# Mutating an antibody Fv against cytochrome b-c1 complex subunit 6

Target, cytochrome b-c1 complex subunit 6 from asterids: MSDEEVVDPKETMEVSCKPKCVRQLKDYQACTRRIEGDESGSKHCTGQYFDYWQCIDKCVAPKLFEKLK

Starting Fv, with heavy (HC) and light (LC) chains each numbered sequentially: VH: EVQLVESGGGLVKPGGSLKLSCAASGFTFSNFDMSWVRQTPEKRLELVAHINHDGSSKYYPDTVKGRFTISRDNAKNTLYLQMSSLKSEDTAMYYCTRDLNDNFALLYWGQGTTLTVSS VL: DIVMTQSHKFMSTSVGDRVSITCKASQDIAEFLAWYQQRPGQSPKLLIYSAYIRRTGVPDRFTGSGSGTDFTFTISSVQAEDLAVYYCQQHLVLPVTFGGGTKLEIK

Predicted complex (target, then binder):
């Protein structure tokens, strides 16, 4: 395998998992729209952002463990 | 009203140094992530540096890493870009930008300040 | 880095026409895609983020669509003031990266 063709298996699995996490992505996007005008910076969407990536990681983790067996 | 006003651009010889400033108002500066984005004479846009709200995390693309330093003074509502070892490829309009909250989209842009690096 | 490609550098149109500008990402960026307008002599302005969310105050004639790697920005009825360069930008990861721009010319 050449270095030019190395594919990170985690990245490939993340792509296949993204359709399973559309709800979490939409929740994050709705949050960012809601706080767009907040000039104080006190409102945040970090929880929704983490929820999205947590959904991705929960989908990816079992697939990675199967490859390590 | 949110305002970002860049200053400090000018004409510099190759190898020289220059420091840009961006005065911010109309929002709580210390709670927002900021960036410097430049536009080349060919009209291409590229990120030059990114800094989080308290200055604890900074990002530089490889094209400027080691030569440019982003910093902020939250007490003065001012963003800085220290540039050194300047090259002709650094000639551009430099924009101060503020991120959307918790998002890397660039919601506000200043008017820009021009850097020309020429012999 | 994620490469953003706008295949058309120039597009010519007439007032009242519908025009679409495309942008392709070198890898899946979900819906983390923004569109900027830069009128002559002005700074870029954010019009759309998250592929389809219009910034407050942006007219309804500007819309965005797409997901993954292929994105489209549409002006439903072009007006004279829409003469500008339009840039796409992925906002998923640092460094955020921009397309090369599409200059819209009004004939």
């Amino acid at each position: 395998m050449s270095d030019e063709e190395v594919v990170d298996p985690k990245e490939t699995m993340e792509v296949s998992c993204k359709p399973k996490c559309v709800r979490q992505l939409k929740d994050y996007q709705a949050c960012t729209r809601r706080i767009e005008g907040d000039e104080s910076g006190s409102k945040h969407c970090t929880g929704q952002y983490f929820d999205y990536w947590q959904c991705i990681d929960k989908c990816v983790a079992p697939k990675l463990f199967e490859k390590l067996k | 009203e949110v305002q970002l006003v860049e200053s400090g651009g000018g004409l510099v010889k190759p190898g020289g140094s220059l420091k840009l400033s961006c005065a911010a108002s109309g929002f709580t500066f210390s709670n927002f992530d900021m960036s410097w984005v430049r536009q080349t004479p060919e009209k291409r846009l590229e990120l030059v540096a990114h800094i989080n709200h308290d200055g604890s995390s900074k990002y530089y693309p490889d094209t400027v890493k080691g030569r440019f330093t982003i910093s902020r003074d939250n007490a003065k509502n001012t963003l800085y870009l220290q540039m050194s070892s300047l090259k002709s490829e650094d000639t551009a309009m430099y924009y101060c930008t503020r991120d959307l909250n918790d998002n890397f989209a660039l919601l506000y842009w200043g008017q820009g300040t021009t850097l020309t690096v020429s012999s | 880095d994620i490469v953003m490609t706008q295949s058309h550098k120039f597009m010519s149109t007439s007032v009242g026409d519908r025009v679409s500008i495309t942008c392709k990402a070198s890898q899946d960026i979900a819906e983390f895609l923004a569109w900027y307008q830069q009128r002559p002599g002005q700074s870029p302005k954010l019009l759309i983020y998250s592929a389809y969310i219009r910034r407050t105050g942006v007219p309804d004639r500007f819309t965005g669509s797409g997901s993954g790697t292929d994105f489209t920005f549409t002006i439903s009825s072009v007006q004279a003031e829409d003469l500008a360069v339009y840039y796409c930008q992925q906002h998923l990861v640092l460094p955020v990266t921009f397309g090369g721009g599409t200059k819209l010319e009004i004939k």

All structures and binding outcomes here are computed, not measured.

## Trial 1: LC Asp28→Gln and LC Ile53→Asp

In CDR-L1, Asp28 touches target Val15 and forms a salt bridge with target Lys18. In CDR-L2, Ile53 rests against target Gln29 and Arg33. This variant is predicted to bind less tightly than the template, the best design so far, which here is the starting Fv.

Gln28 keeps only the Val15 contact, Asp53 hardly reaches its neighbors, and LC Tyr52 loses its hydrogen bond to Gln29. Lost charge pairing, lost packing or both could be responsible.

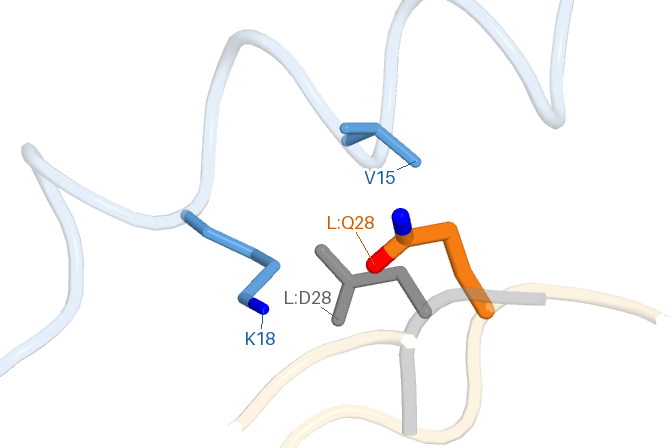
LC Asp28→Gln beside target Val15 and Lys18, with the old side chain gray, the new one orange and target residues blue. The close-ups each come from a single predicted structure, whose polar contacts are dashed; the description keeps to bonds found in a majority of the models.

## Trial 2: LC Glu31→Ser

Glu31 in CDR-L1 lies against target Leu25, pairs with Lys26 and hydrogen-bonds to Gln29. With this mutation, predicted binding goes down.

Ser31 only grazes Leu25 and Gln29. It probably lacks the reach and charge to engage this helix.

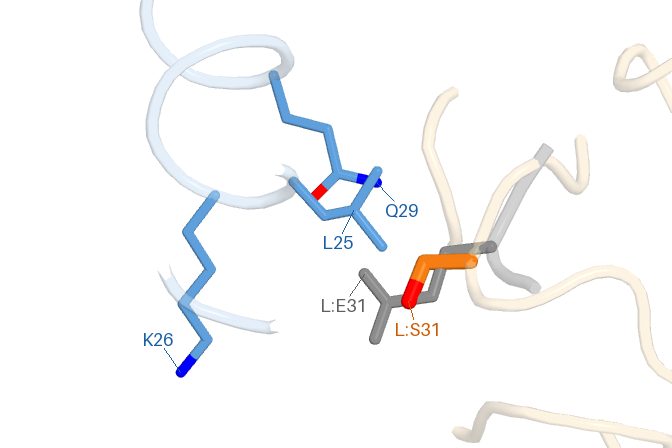
LC Glu31→Ser with target Leu25, Lys26 and Gln29.

## Trial 3: HC Asp99→Asn

Asp99 in CDR-H3 has no lasting contact with the target. In the model, the mutation is an improvement, and the variant becomes the template.

Asn99 makes no lasting contact either, so contacts do not explain the gain. Removing a negative charge may help near an acidic stretch of the target.

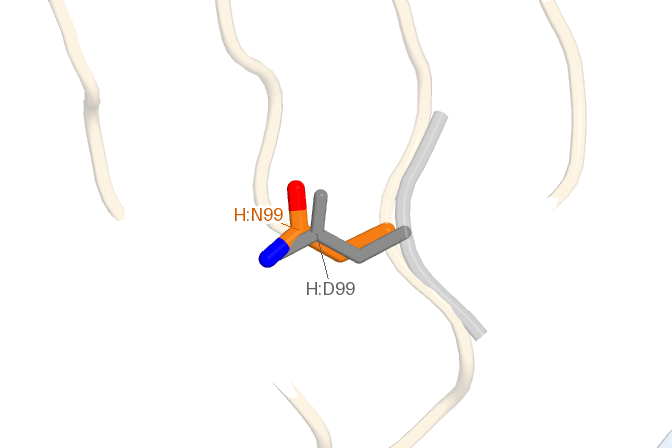
HC Asp99→Asn, with no target residue close enough to draw.

## Trial 4: HC Asn31→Asp and HC Phe32→Asn

In CDR-H1, Asn31 hydrogen-bonds to the backbone of target Ser40 and touches Gly41, while Phe32 covers target Glu39 through Gly41. Computed affinity declines relative to the template.

Asp31 now bonds to target Ser42 and His44, and Asn32 to the Gly41 backbone. HC Phe27 and Thr28 shift from Glu39 toward Ser40. The new polar contacts apparently do not make up for the weaker hold on Glu39.

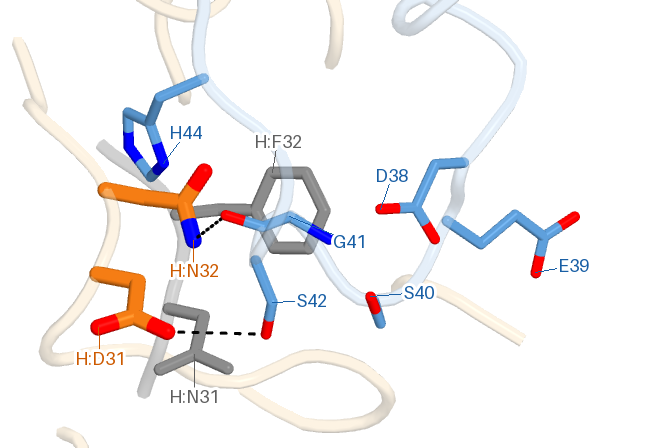
HC Asn31→Asp and Phe32→Asn with target Asp38 through Ser42 and His44.

## Trial 5: HC Asp102→Ser and LC Leu92→Tyr

Asp102 in CDR-H3 hydrogen-bonds to target Tyr28, His44, Cys45 and Thr46. Leu92 in CDR-L3 leans on target Trp53. The variant is predicted to bind more tightly than the template and replaces it.

Ser102 keeps the bonds to Tyr28 and the Cys45 backbone. Tyr92 still meets Trp53 and adds packing and a hydrogen bond with target Lys18. The tyrosine's reach may help, as may removing a partly buried charge at 102, but the two effects cannot be separated.

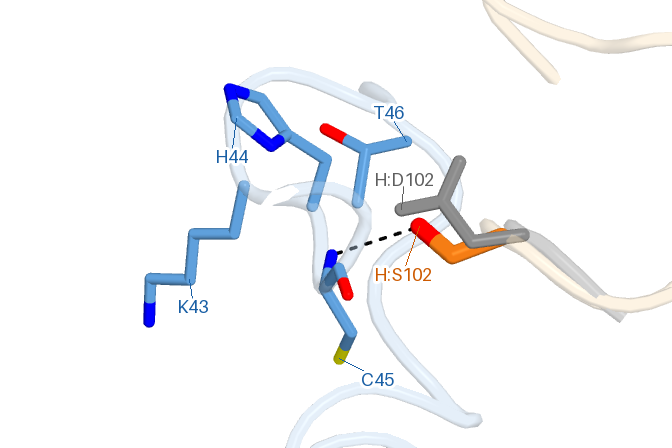
HC Asp102→Ser with target Lys43, His44, Cys45 and Thr46.

## Trial 6: HC Phe27→Tyr

Phe27 in CDR-H1 sits against target Glu39. With tyrosine here, predicted binding stays about the same, and the template is kept.

Tyr27 makes the same contact, and its hydroxyl finds no target partner. Farther away, LC Phe32 picks up target Tyr49 without evident benefit.

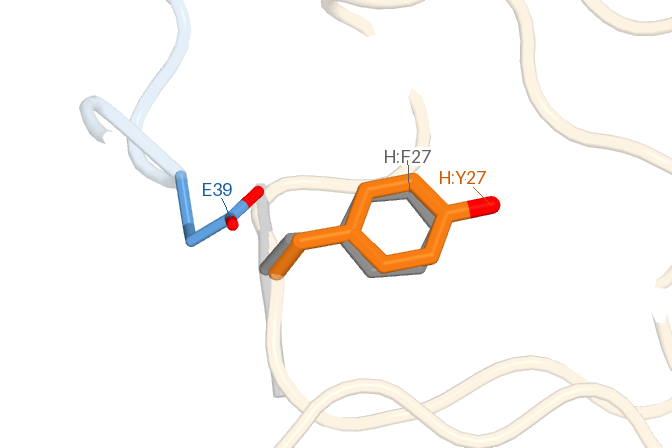
HC Phe27→Tyr with target Glu39.

## Trial 7: HC Asn103→Gly and LC Asp28→Ser

Asn103 in CDR-H3 hydrogen-bonds to target Tyr28. LC Asp28 touches target Val15 and holds Lys18 by a salt bridge and a backbone hydrogen bond. The pair is a predicted setback.

Gly103 scarcely meets Tyr28, and Ser28 retains only a hydrogen bond to Lys18. HC Asn101 swings from target Lys43 toward Ile35, Glu36 and Asp38. The missing salt bridge or a more flexible CDR-H3 could explain the drop.

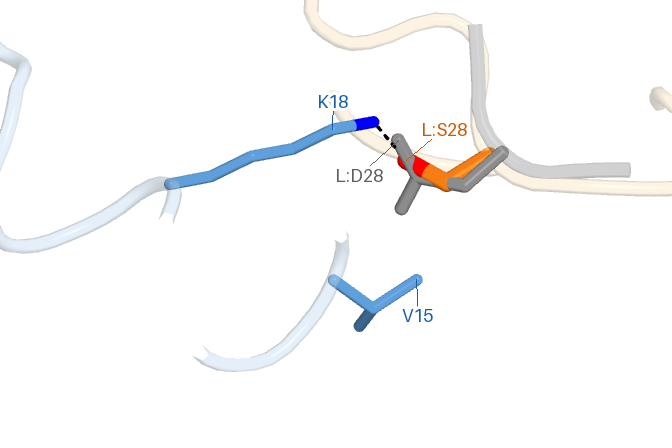
LC Asp28→Ser with target Val15 and Lys18.

## Trial 8: LC Phe32→Ser

Phe32 in CDR-L1 nestles against target Leu25, Tyr28 and Tyr52. In silico, affinity falls far below the template's.

Ser32 has no stable target contact, and hydrogen bonds from HC Ser102, HC Asn103 and LC Asp28 disappear too. The ring likely both fills a hydrophobic patch and steadies the surrounding loops.

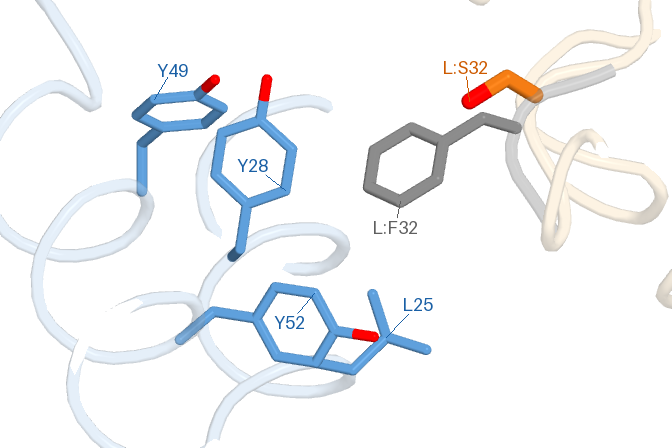
LC Phe32→Ser with target Leu25, Tyr28, Tyr49 and Tyr52.

## Trial 9: HC Phe27→Val and HC Phe32→Tyr

Both CDR-H1 rings touch target Glu39, and Phe32 also covers Ser40 and Gly41. The variant is expected to bind less tightly than the template.

Val27 barely reaches Glu39. Tyr32 adds hydrogen bonds to the backbone of target Asp38 and Gly41, but HC Leu100 loses target Glu36. Since tyrosine is tolerated at 27, losing that ring is a plausible cost, though Tyr32 may contribute.

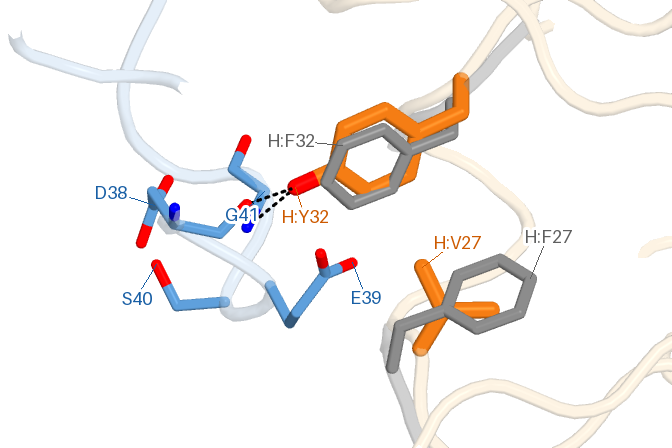
HC Phe27→Val and Phe32→Tyr with target Asp38, Glu39, Ser40 and Gly41.

## Trial 10: HC Phe32→Tyr and HC Ser102→Ala

Phe32 lies over target Glu39 through Gly41, and Ser102 bonds to target Tyr28 and the Cys45 backbone. With these mutations, predicted binding drops sharply.

Tyr32 again bonds to Asp38 and Gly41. Ala102 touches target Thr32 and Cys45 but cannot hydrogen-bond through its side chain, and HC Asn103 releases Tyr28. The missing hydroxyl may matter, although neither mutation is tested alone.

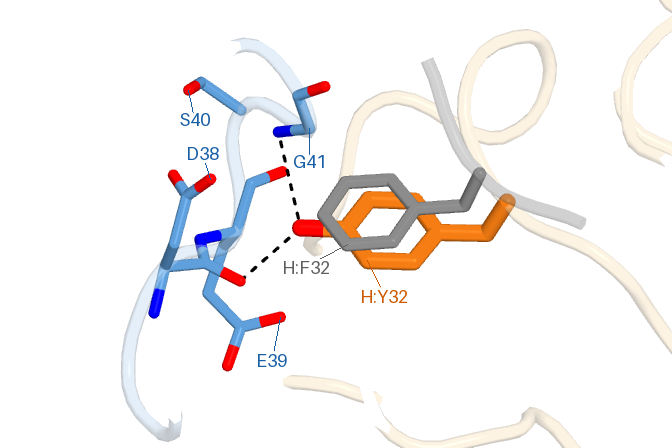
HC Phe32→Tyr with target Asp38, Glu39, Ser40 and Gly41.

## Trial 11: HC Ser102→Tyr and LC Tyr52→Val

Ser102 links target Tyr28 and Cys45, while LC Tyr52 in CDR-L2 lies against target Gln29 and hydrogen-bonds to it. The modelled result is a large setback.

Tyr102 spreads over target Ile35 and His44 through Thr46, bonding to His44 and Thr46, whereas Val52 loses touch with the target. HC Asn101, HC Asn103 and LC Asp28 each lose a hydrogen bond. Crowding at 102, the gap at 52 or both may outweigh the added contacts.

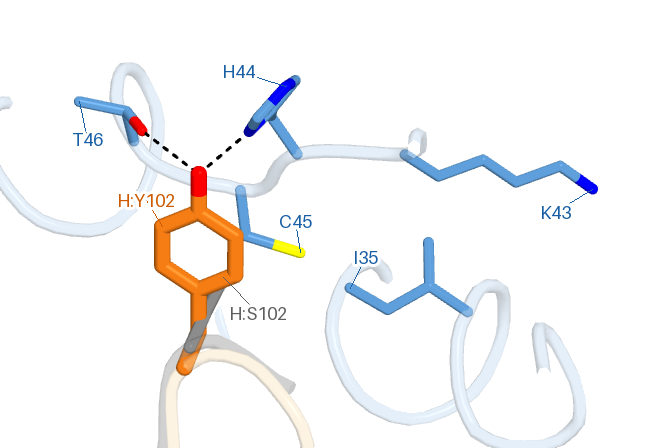
HC Ser102→Tyr with target Ile35, Lys43, His44, Cys45 and Thr46.

## Trial 12: HC Asn103→Ser and LC Val93→Lys

Asn103 hydrogen-bonds to target Tyr28, and Val93 in CDR-L3 makes no persistent target contact. Computed affinity improves over the template, and both mutations are carried forward.

Ser103 only brushes Tyr28 and Lys93 has no steady partner, so contacts leave the gain unexplained. Added positive charge might suit the acidic target. The Asn103 bond appears dispensable, which argues against blaming earlier declines on its loss alone.

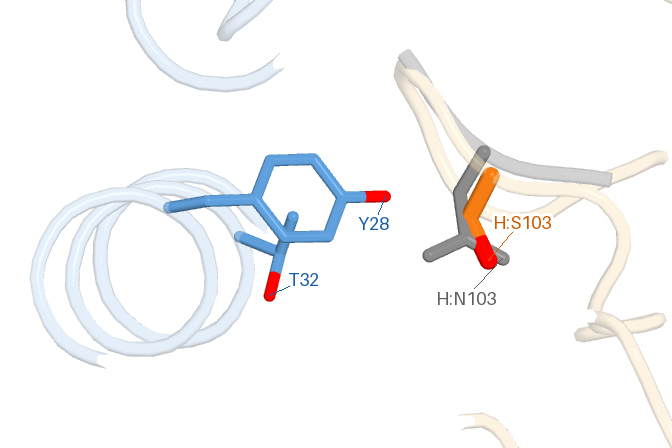
HC Asn103→Ser with target Tyr28 and Thr32.

## Trial 13: HC Phe27→Tyr

Phe27 still touches target Glu39 in the updated template. The variant is predicted to bind about as tightly, so the template stays.

Tyr27 again reproduces the contact, suggesting that either ring serves.

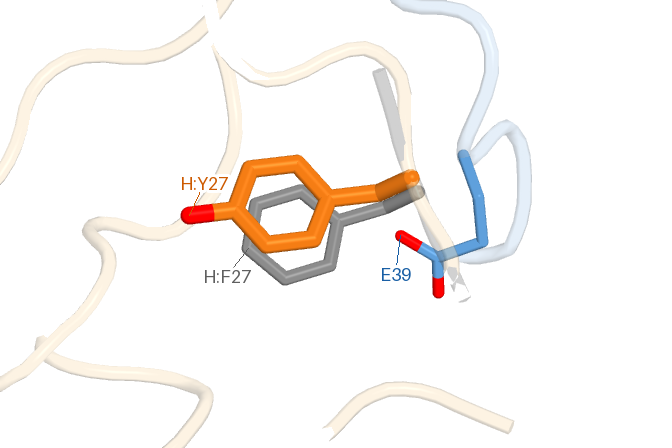
HC Phe27→Tyr with target Glu39.

## Trial 14: HC Asn101→Gln

Asn101 in CDR-H3 touches target Ile35 and hydrogen-bonds to the Lys43 backbone. With glutamine here, predicted binding holds level, and the mutation is not kept.

The longer amide gives up that bond but reaches target His44, while LC Ala30 gains contact with target Lys18. These changes seem to balance.

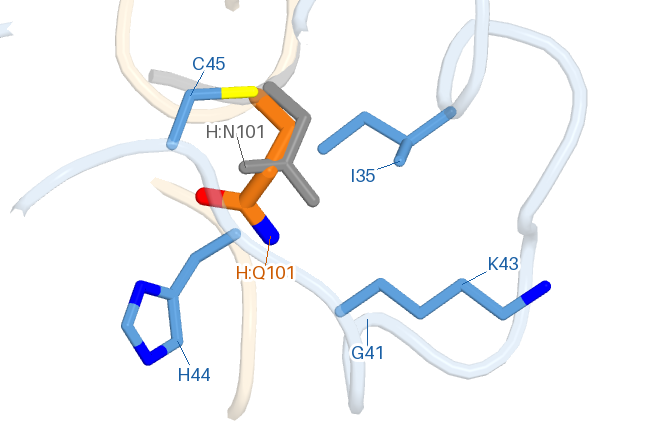
HC Asn101→Gln with target Ile35, Gly41, Lys43, His44 and Cys45.

## Trial 15: HC Tyr108→Thr and LC Asp28→Glu

Tyr108 in CDR-H3 hydrogen-bonds to target Glu39, and LC Asp28 engages target Val15 and Lys18. The model counts the pair as a setback.

Thr108 no longer reaches the target. Glu28 preserves the salt bridge but not the backbone bond, and LC Tyr92 loses Lys18. Either site could account for the decline.

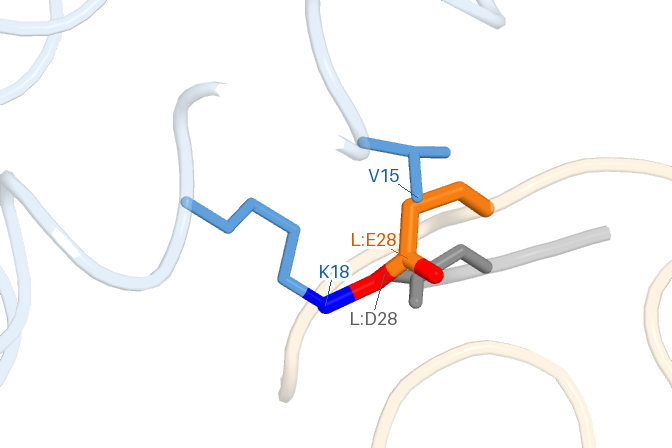
LC Asp28→Glu with target Val15 and Lys18.

## Trial 16: HC Asn101→Phe and LC Gln27→Asn

Asn101 contacts target Ile35 and the Lys43 backbone, and Gln27 in CDR-L1 hydrogen-bonds to target Glu11. In silico, affinity declines relative to the template.

Asn27 keeps its bond. Phe101 lies against Ile35, Lys43 and His44 without hydrogen bonding. Glutamine lacks the Lys43 bond too at no apparent cost, so the ring's bulk or hydrophobicity is a likelier cause, unless the shorter Asn27 is responsible.

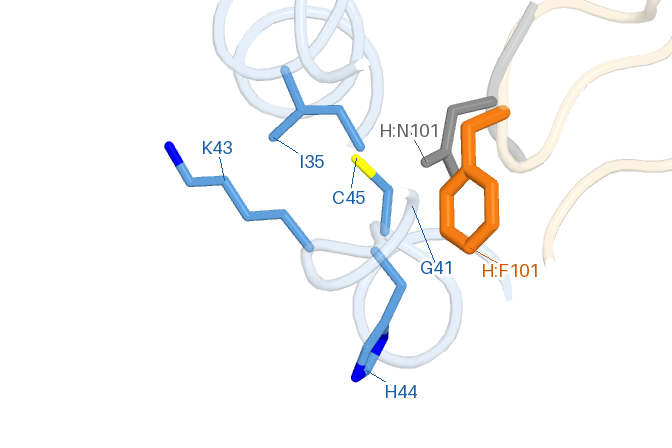
HC Asn101→Phe with target Ile35, Gly41, Lys43, His44 and Cys45.

## The best design

The trial 12 variant is best overall and is predicted to bind far better than the starting Fv. It carries HC Asp99→Asn, Asp102→Ser and Asn103→Ser, plus LC Leu92→Tyr and Val93→Lys.

Final sequence: VH: EVQLVESGGGLVKPGGSLKLSCAASGFTFSNFDMSWVRQTPEKRLELVAHINHDGSSKYYPDTVKGRFTISRDNAKNTLYLQMSSLKSEDTAMYYCTRNLNSSFALLYWGQGTTLTVSS VL: DIVMTQSHKFMSTSVGDRVSITCKASQDIAEFLAWYQQRPGQSPKLLIYSAYIRRTGVPDRFTGSGSGTDFTFTISSVQAEDLAVYYCQQHYKLPVTFGGGTKLEIK

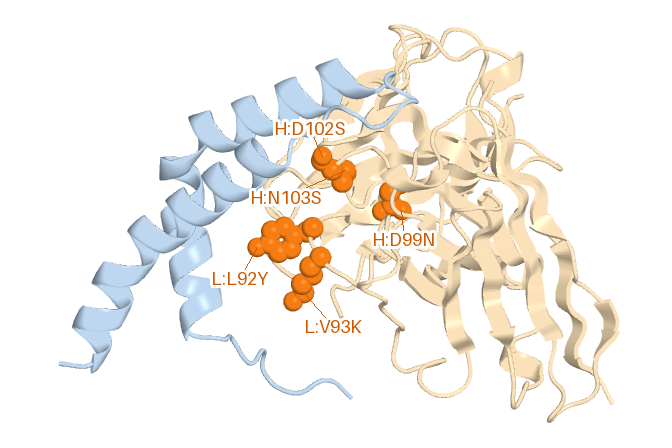
The final complex, with the target pale blue, the binder pale orange and side chains that differ from the start as orange spheres.

## What this target wants

The predictions most clearly favor a large hydrophobic ring at LC 32, against target Leu25, Tyr28 and Tyr52. Nearby, they prefer glutamate to serine at LC 31, reaching target Leu25 and Gln29. On evidence from paired mutations, they also favor LC Tyr52 and Ile53 over Gln29, and LC Asp28 and Tyr92 around target Lys18.

At the target loop from Asp38 to Cys45, the favored designs surround Glu39 with an aromatic at HC 27, HC Phe32, a salt bridge from HC Arg98 and a hydrogen bond from HC Tyr108. They carry an amide at HC 101 and a small polar serine at HC 102. Less negative charge may help even without direct contact, as Asn at HC 99 suggests.

The predictions argue against shrinking side chains that reach the helices and, more tentatively, against bulky rings at HC 101 or 102. Extra hydrogen bonds are no guarantee of better predicted binding when established contacts are lost.